The starting design was an 85-residue helical minibinder against the ATP-dependent Clp protease ATP-binding subunit ClpX from Erwiniaceae, of which the sequence below may be one domain.

Target: MATINFDNKLGFVEYKPDPDDICSLCGNNAGRDRLVEAKNDIRICEGCIDVLTEIKDEKISKRNEAAISEIMAIEEKMPDSYTPYEFVSAIVEDIRAGKVSSLTFKY

Starting design: GKGKSASEKEAAQIFYTLIYALILLLNGGVSEEELEKLLRAAENSEDSGDSDFADAFLQNDYQIDFARKLMDAWMERRRKKRKKS

In silico complex, binder last:
């Protein structure tokens, strides 16, 4: 008969939470029902999703603002009278010349 | 707004239709050949347009925000140019 030590008999061992309950990004014990599972055993809590969403929104907003600024700098160089097609053509030509960092052709 | 002339409204509608191509360029999502097709379709389109072109227009909130802000900036620039003449 093995000797029962105090920790085993009473369950007072170092607490080791189930990895399935832990957010991979922040380490909080959110409980598996409140985690989003991804590939490679990644689990993400609702709080981290909110933070990542805010980061994504800010990055996209800044990229869009930069693109609008570059496009409108091209408009400033247009003659006093132009058609929308002439404006878009000027944008395309500046992209081909490498003058527009925010806009690229697919390739 | 209700203060726009018929010619100005038509120009804005054409530009708004062409913004789709600019959104695709922003994400690196169009070839030169595809851009030519979109521009020809926009130039020749009537109201409602080709259903494929219309179906591709403004597919998410980020694209709508980009299009609205660009249109606002463009309209404001045109308004300022009219005041100078």
């Amino acid at each position: 008969m093995a000797t029962i030590n105090f920790d085993n008999k009473l369950g007072f061992v170092e607490y080791k939470p189930d990895p399935d309950d832990i957010c991979s990004l922040c380490g909080n014990n959110a409980g598996r029902d409140r985690l989003v599972e991804a590939k490679n055993d990644i689990r993400i809590c609702e709080g981290c999703i909110d933070v990542l969403t805010e980061i994504k929104d800010e990055k996209i907003s800044k990229r869009n603002e930069a693109a609008i600024s570059e496009i409108m700098a091209i408009e400033e160089k247009m003659p006093d009278s132009y058609t929308p097609y002439e404006f878009v053509s000027a944008i395309v030509e500046d992209i081909r010349a490498g003058k527009v960092s925010s806009l690229t052709f697919k390739y | 707004g209700k203060g726009k002339s018929a010619s100005e409204k038509e120009a804005a509608q054409i530009f708004y239709t062409l913004i789709y191509a600019l959104i695709l360029l922003l994400n690196g999502g169009v070839s030169e050949e595809e851009l030519e097709k979109l521009l020809r379709a926009a130039e020749n389109s009537e109201d409602s347009g080709d259903s494929d072109f219309a179906d591709a227009f403004l597919q998410n909130d980020y694209q709508i925000d980009f299009a609205r802000k660009l249109m606002d900036a463009w309209m404001e620039r045109r308004r300022k140019k009219r005041k100078k003449s």

All structures here were computer models, and the binding outcomes were predicted from them rather than measured.

Binder helices 1 and 2 covered a largely hydrophobic surface that included target Pro84, Tyr85, Phe87, Val88, Leu103 and Phe105. Binder Leu25 and Val30 made backbone hydrogen bonds with target Thr104 and Lys106. Binder helix 4 ran along a target helix, covering target Ile68, Ile71 and Met72, while binder Arg77 and Lys81 formed salt bridges with target Glu75.

## Round 1

Glu43Gln + Phe66Leu + Arg78Leu + Lys81Glu was predicted to bind more weakly than the starting design. Binder Leu66 still reached target Asn64 and Ile68, but position 43 let go of target Tyr85, and the binder shifted. Reversing the charge at binder position 81 removed the salt bridge to target Glu75, a plausible part of the cost. The starting design remained the current lead.

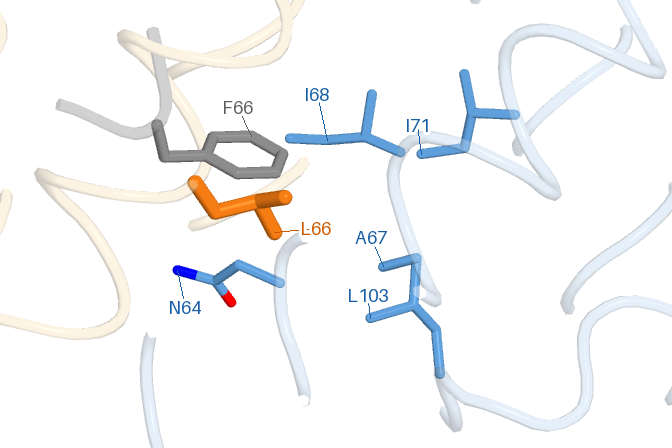
Phe66Leu near target Asn64, Ile68 and Ile71, with the old side chain gray, the new one orange and target residues blue. The close-ups each come from a single predicted structure, whose polar contacts are dashed; the discussion ignores those that don't recur across predictions.

## Round 2

Leu25Val + Val30Phe + Leu70Asn came out far behind in the prediction. The variant could not be placed reliably, leaving only the old contacts as clues. Binder Leu25 had rested on target Leu103 and Phe105, and binder Leu70 on target Ile68 and Ile71. Shortening one leucine and making the other polar may have weakened both hydrophobic patches.

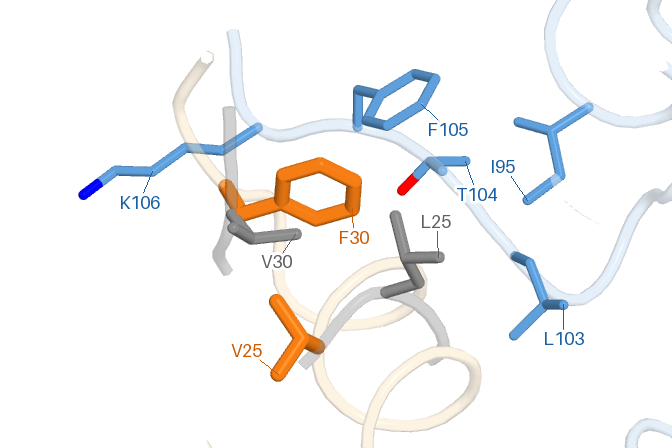
Leu25Val and Val30Phe, laid onto the earlier design's pose, near target Leu103, Phe105 and Lys106.

## Round 3

Gly28Leu + Val30Asp + Trp74Lys + Lys81Gly gave a large predicted loss, with no dependable binding arrangement. Two substitutions fell in the binder loop beside target Lys106. On helix 4, binder Trp74 had hydrogen-bonded to target Tyr82 and leaned against target Phe87, a dual role that lysine probably could not fill. Glycine at position 81 also offered no charge for target Glu75.

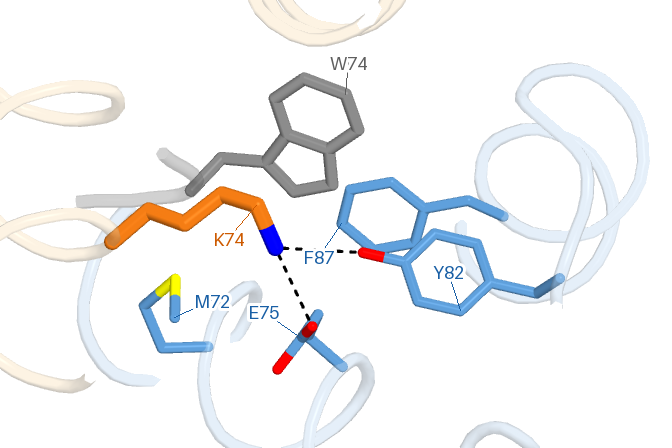
Trp74Lys among target Met72, Glu75, Tyr82 and Phe87.

## Round 4

Phe15Asp + Leu22Tyr + Lys69Gln was predicted to destabilize the complex. On helix 1, binder Phe15 had covered target Pro84 and Phe87, whereas aspartate only grazed the proline. Binder Tyr22 gave up leucine's contact with target Ile91 and merely brushed target Val88. Binder Gln69 did settle against target Ile68, but apparently too little to offset the lost nonpolar packing.

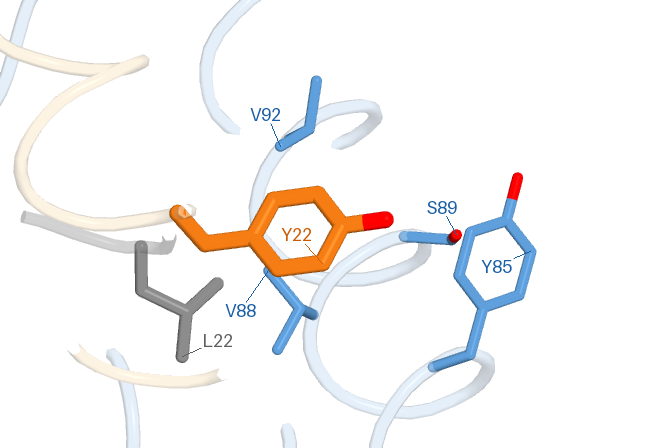
Leu22Tyr near target Val88 and Val92, with the old binder laid onto the new pose.

## Round 5

Glu32Val + Arg77Lys + Arg78His came out behind in the prediction. Binder Lys77 paired with target Glu75 and Glu76, and binder His78 hydrogen-bonded to target Tyr82. However, valine on binder helix 2 could not keep the salt bridge to target Arg96, and the backbone bonds to target Thr104 and Lys106 disappeared. These losses may have outweighed the additions. The starting design was still the current lead.

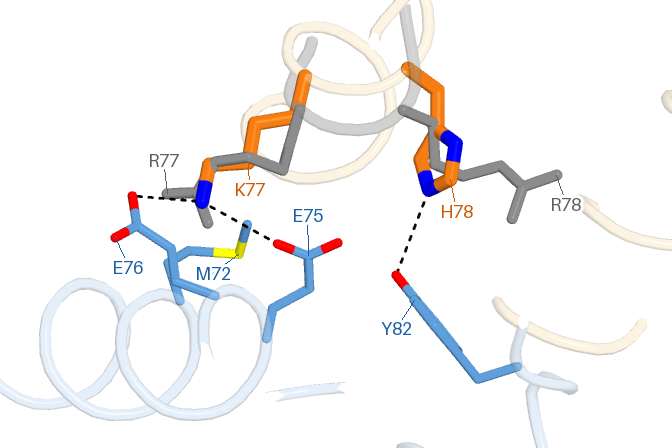
Arg77Lys and Arg78His beside target Met72, Glu75, Glu76 and Tyr82.

## Round 6

Ala11Glu + Glu32Gln + Ala67Arg + Lys81Arg was predicted to bind more tightly and became the current lead. Binder Arg81 kept the salt bridge to target Glu75, added one to target Asp80, and hydrogen-bonded to the backbone of target Glu75 and Met78. Arginine's broad guanidinium group can engage more acceptors than lysine's amine, which likely helped, although this substitution was not tested alone.

Binder Glu11 also made fuller contact with target Pro84, while binder Gln32 and Arg67 had no lasting partner. The gain came despite losing the salt bridge to target Arg96 and the backbone bonds from binder Leu25 and Val30.

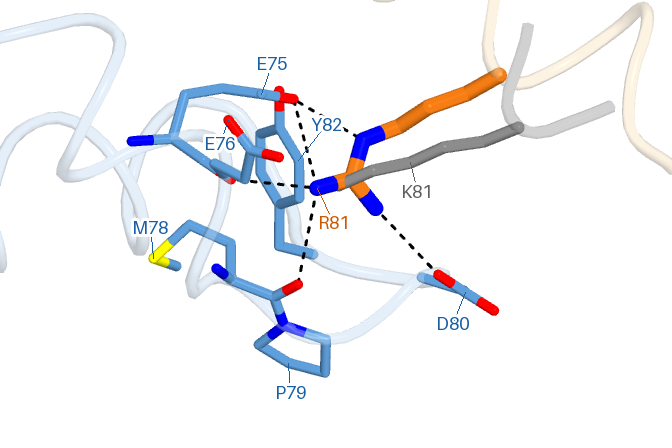
Lys81Arg with target Glu75, Met78, Asp80 and Tyr82.

## Round 7

Leu25Met + Leu26Trp + Asp65Gln + Arg77Lys brought a predicted loss against the new lead. Binder Leu26 had touched target Leu103 and Phe105 and made a backbone bond with target Lys106. Tryptophan, perhaps too bulky there, kept only the first contact. Binder Gln65 lost aspartate's contacts with target Ile60 and Asn64, and binder Lys77 switched the salt bridge from target Glu75 to Glu76.

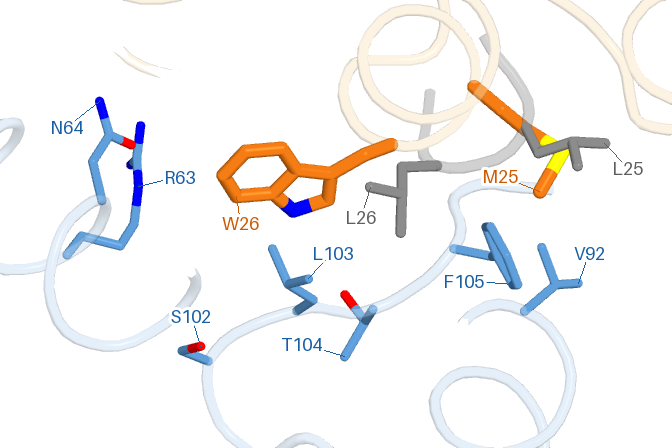
Leu26Trp and Leu25Met near target Leu103, Thr104 and Phe105.

## Round 8

Ile14Glu + Leu22Arg + Gly28Glu was predicted to bind much more weakly. Binder position 14 came away from target Pro84, as did binder Glu11 and Leu18, and binder Arg22 lay against target Val88 instead of Ile91. Placing two charges on the hydrophobic face of helix 1 was probably costly, since charged groups shed water reluctantly.

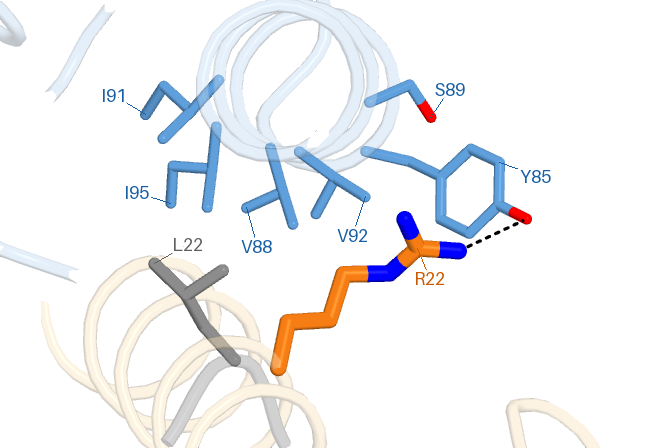
Leu22Arg near target Val88, Ile91 and Val92.

## Round 9

With Phe15Val + Leu22Gly + Leu26Arg, predicted binding weakened. Binder Val15 held none of phenylalanine's contacts with target Pro84, Phe87 and Val88, and binder Gly22 had no side chain for target Ile91. In the altered pose, binder Arg26 bonded to the backbone of target Ser102 but sat near the like-charged target Arg63. Poorer packing and repulsion may both have contributed.

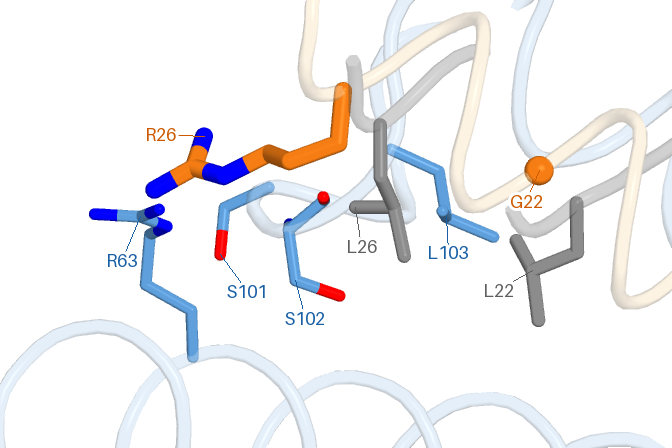
Leu26Arg and Leu22Gly near target Arg63, Ser102 and Leu103, with the old binder laid onto the new pose.

## Round 10

Phe66Val + Arg78Leu + Arg81Met was predicted to destabilize the complex severely, and the model gave no trustworthy placement. In the lead, binder Phe66 had spanned target Asn64, Ile68 and Ile71, and binder Arg78 had rested on target Tyr82. Valine presumably covered less surface, and methionine could not reproduce the salt bridges of binder Arg81. The round 6 design remained the current lead.

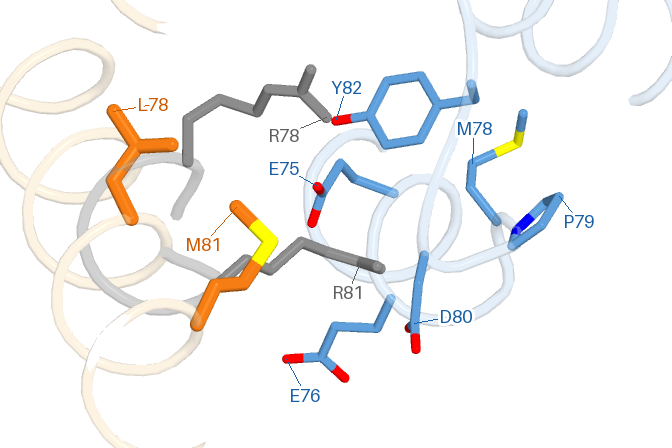
Arg81Met and Arg78Leu beside target Glu75, Asp80 and Tyr82.

## Round 11

Lys37Arg + Ala42Val + Asp65Glu came out ahead in the prediction and was carried forward as the current lead. The substituted residues' own contacts did not explain this. Binder Arg37 stayed off the target, binder Val42 only skimmed target Tyr85, and binder Glu65 lost the contacts with target Ile60 and Asn64.

The gain may instead have come from a repositioning of the binder. Its Leu25 recovered the contact with target Leu103 and the backbone bond with target Thr104, and its Asn27 gained a hydrogen bond to target Arg63, though some other contacts lapsed.

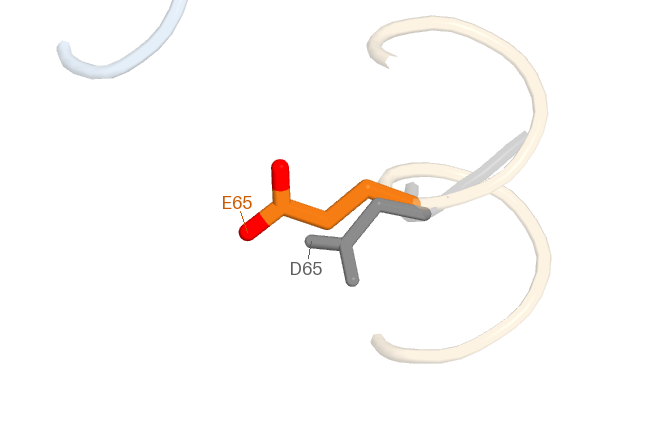
Asp65Glu, with the old binder laid onto the new pose and no target residue close enough to draw.

## Round 12

A large predicted loss followed Val30Ile + Phe66Ala + Trp74Met + Arg81Lys, and the pose was too uncertain to read. Binder helix 4 lost two aromatic side chains: Phe66, which had covered target Asn64, Ala67 and Ile68, and Trp74, which had engaged target Tyr82, Pro84 and Phe87. Their removal likely mattered, as may the return to lysine at position 81.

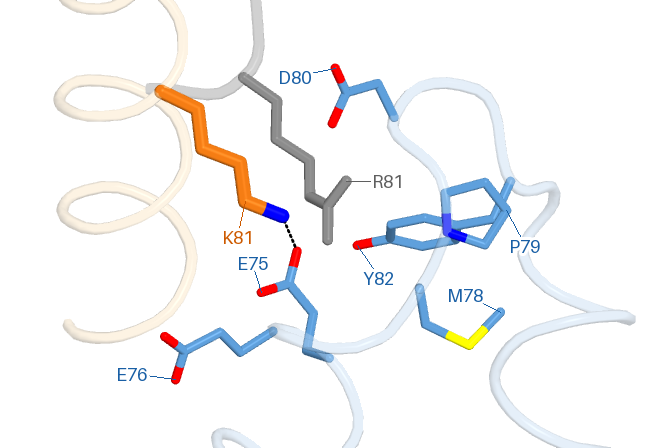
Arg81Lys near target Glu75, Met78, Pro79 and Tyr82.

## Round 13

Ile14Lys + Leu25Phe + Leu26Tyr + Lys69Tyr fell far behind the current lead in the prediction. No clear binding mode emerged. Binder Ile14 had sat on target Pro84 and Tyr85, and binder Leu25 against target Ile95, Leu103 and Phe105. A charge may have been unwelcome at the first site, and rigid rings may have crowded the second.

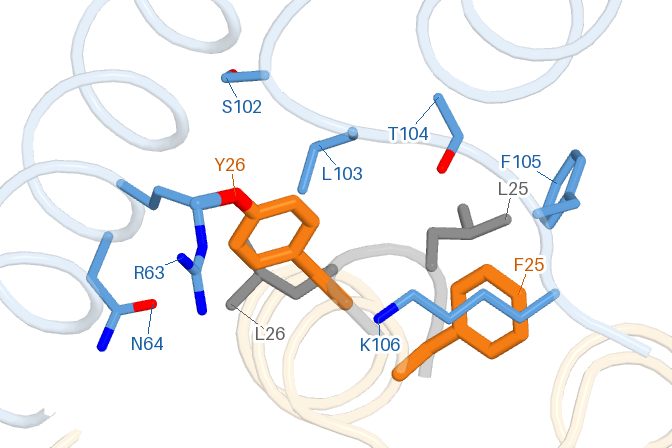
Leu26Tyr and Leu25Phe near target Arg63, Leu103 and Phe105.

## Round 14

Ile14Gly + Leu25His + Tyr62Asp was predicted to bind far more weakly. The binder moved, and its Gly14 no longer reached target Pro84 or Tyr85. Binder His25 retained only target Phe105. Binder Asp62 lost tyrosine's contacts with target Asp57, Ile60 and Asn64, possibly because it was both shorter and repelled by the target's aspartate.

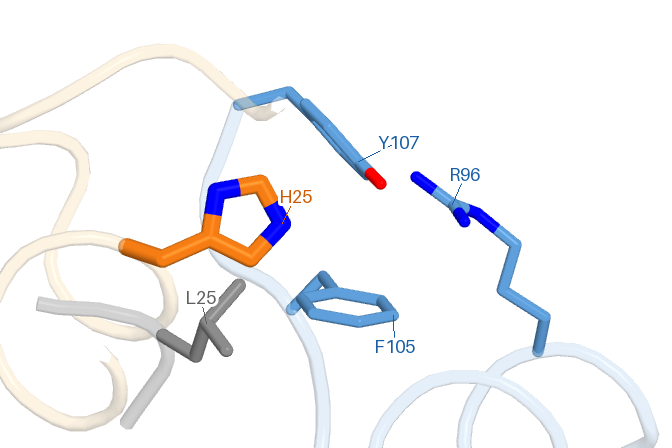
Leu25His near target Arg96, Phe105 and Tyr107, with the old binder laid onto the new pose.

## Round 15

Glu11Ile + Phe66Thr + Arg81Asn produced a steep predicted loss and no reliable complex. Threonine, small and less favorable in helices, probably replaced the ring of binder Phe66 poorly against target Ala67 and Ile68. Asparagine lacked the length and charge with which binder Arg81 had engaged target Glu75 and the following loop.

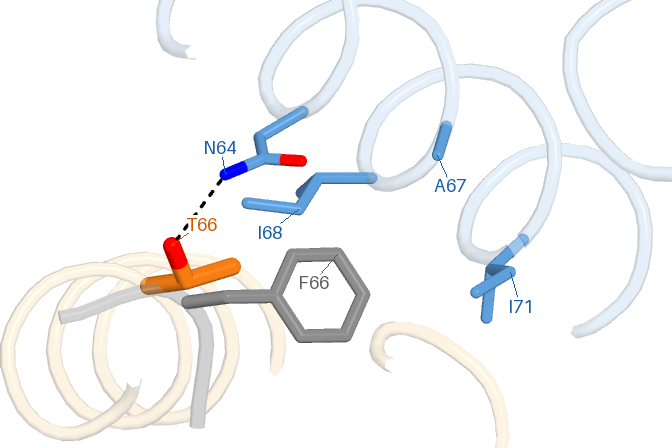
Phe66Thr beside target Asn64, Ala67, Ile68 and Ile71.

## Round 16

Ile14Pro + Phe66Tyr + Arg77Glu was predicted to destabilize the complex greatly, leaving the binder's position unresolved. Proline may have disrupted binder helix 1, and glutamate put a negative charge where binder Arg77 had paired with target Glu75. Alongside those substitutions, the effect of tyrosine's added hydroxyl could not be judged.

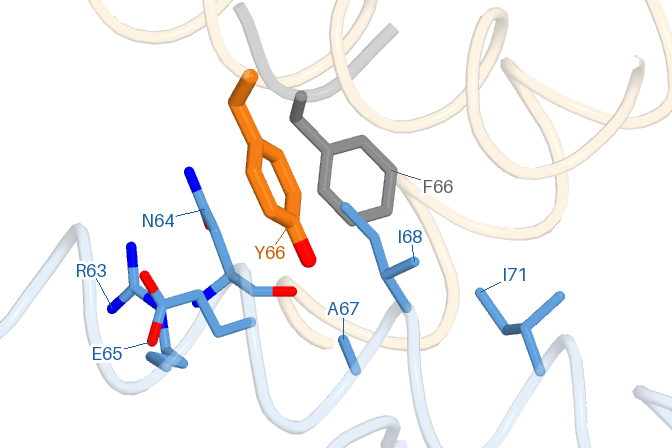
Phe66Tyr, laid onto the earlier design's pose, near target Asn64, Ala67 and Ile68.

## Round 17

Ile14Arg + Leu39Ala + Arg77Glu + Arg78Ser came out far behind in the prediction. Binder Glu77 lost the salt bridge to target Glu75, and binder Ser78 lost arginine's hold on target Tyr82. The binder settled differently, with its Arg14 reaching target Asp80 and Tyr82 and its Ala39 touching target Pro84, Tyr85 and Val88. These new contacts apparently did not compensate, as binder Phe15 also left target Pro84 and Phe87.

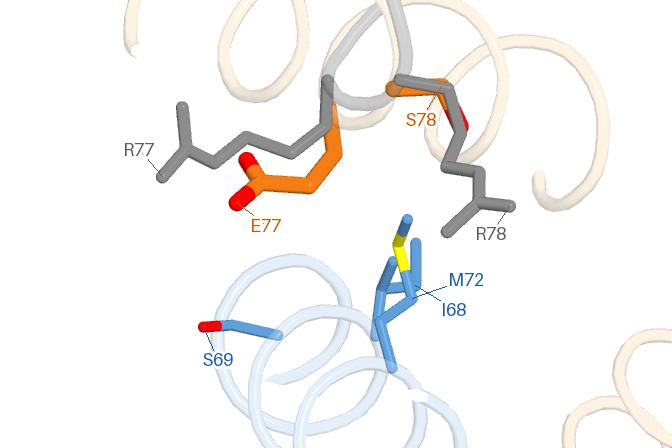
Arg77Glu and Arg78Ser near target Ile68, Ser69 and Met72, with the old binder laid onto the new pose.

## The resulting design

The best design overall was the lead from round 11, predicted to bind far more tightly than the start. It carried Ala11Glu + Glu32Gln + Lys37Arg + Ala42Val + Asp65Glu + Ala67Arg + Lys81Arg.

Final design: GKGKSASEKEEAQIFYTLIYALILLLNGGVSQEELERLLRAVENSEDSGDSDFADAFLQNDYQIEFRRKLMDAWMERRRKRRKKS

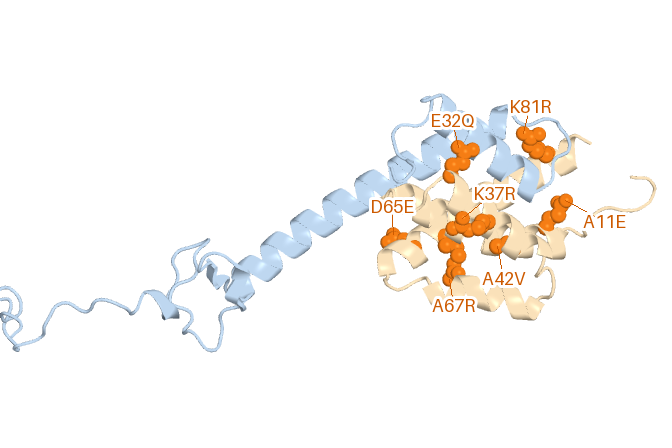
The whole final complex, with the target pale blue, the binder pale orange and side chains that differ from the start as orange spheres.

## What the predictions favored

Substitutions always came in groups, so preferences at single positions were inferences. The predictions favored a continuous hydrophobic face on binder helix 1: Ile14, Phe15 and Leu18 over target Pro84, Tyr85, Phe87 and Val88, then leucines at binder positions 22, 25 and 26 against target Ile91, Ile95, Leu103 and Phe105. Binder Leu35 and Leu39 extended this face, and backbone bonds to target Thor104 and Lys106 lined its edge.

On binder helix 4, they favored aromatic side chains at Tyr62, Phe66 and Trp74, with nonpolar Leu70 between them. Farther along, they favored arginines at binder positions 77, 78 and 81, facing target Glu75, Tyr82 and the intervening backbone.

The changes to avoid, going by the predictions, were charged, much smaller or much bulkier residues at the hydrophobic positions of binder helix 1, smaller replacements for the helix 4 aromatics, and removal or reversal of the positive charge facing target Glu75.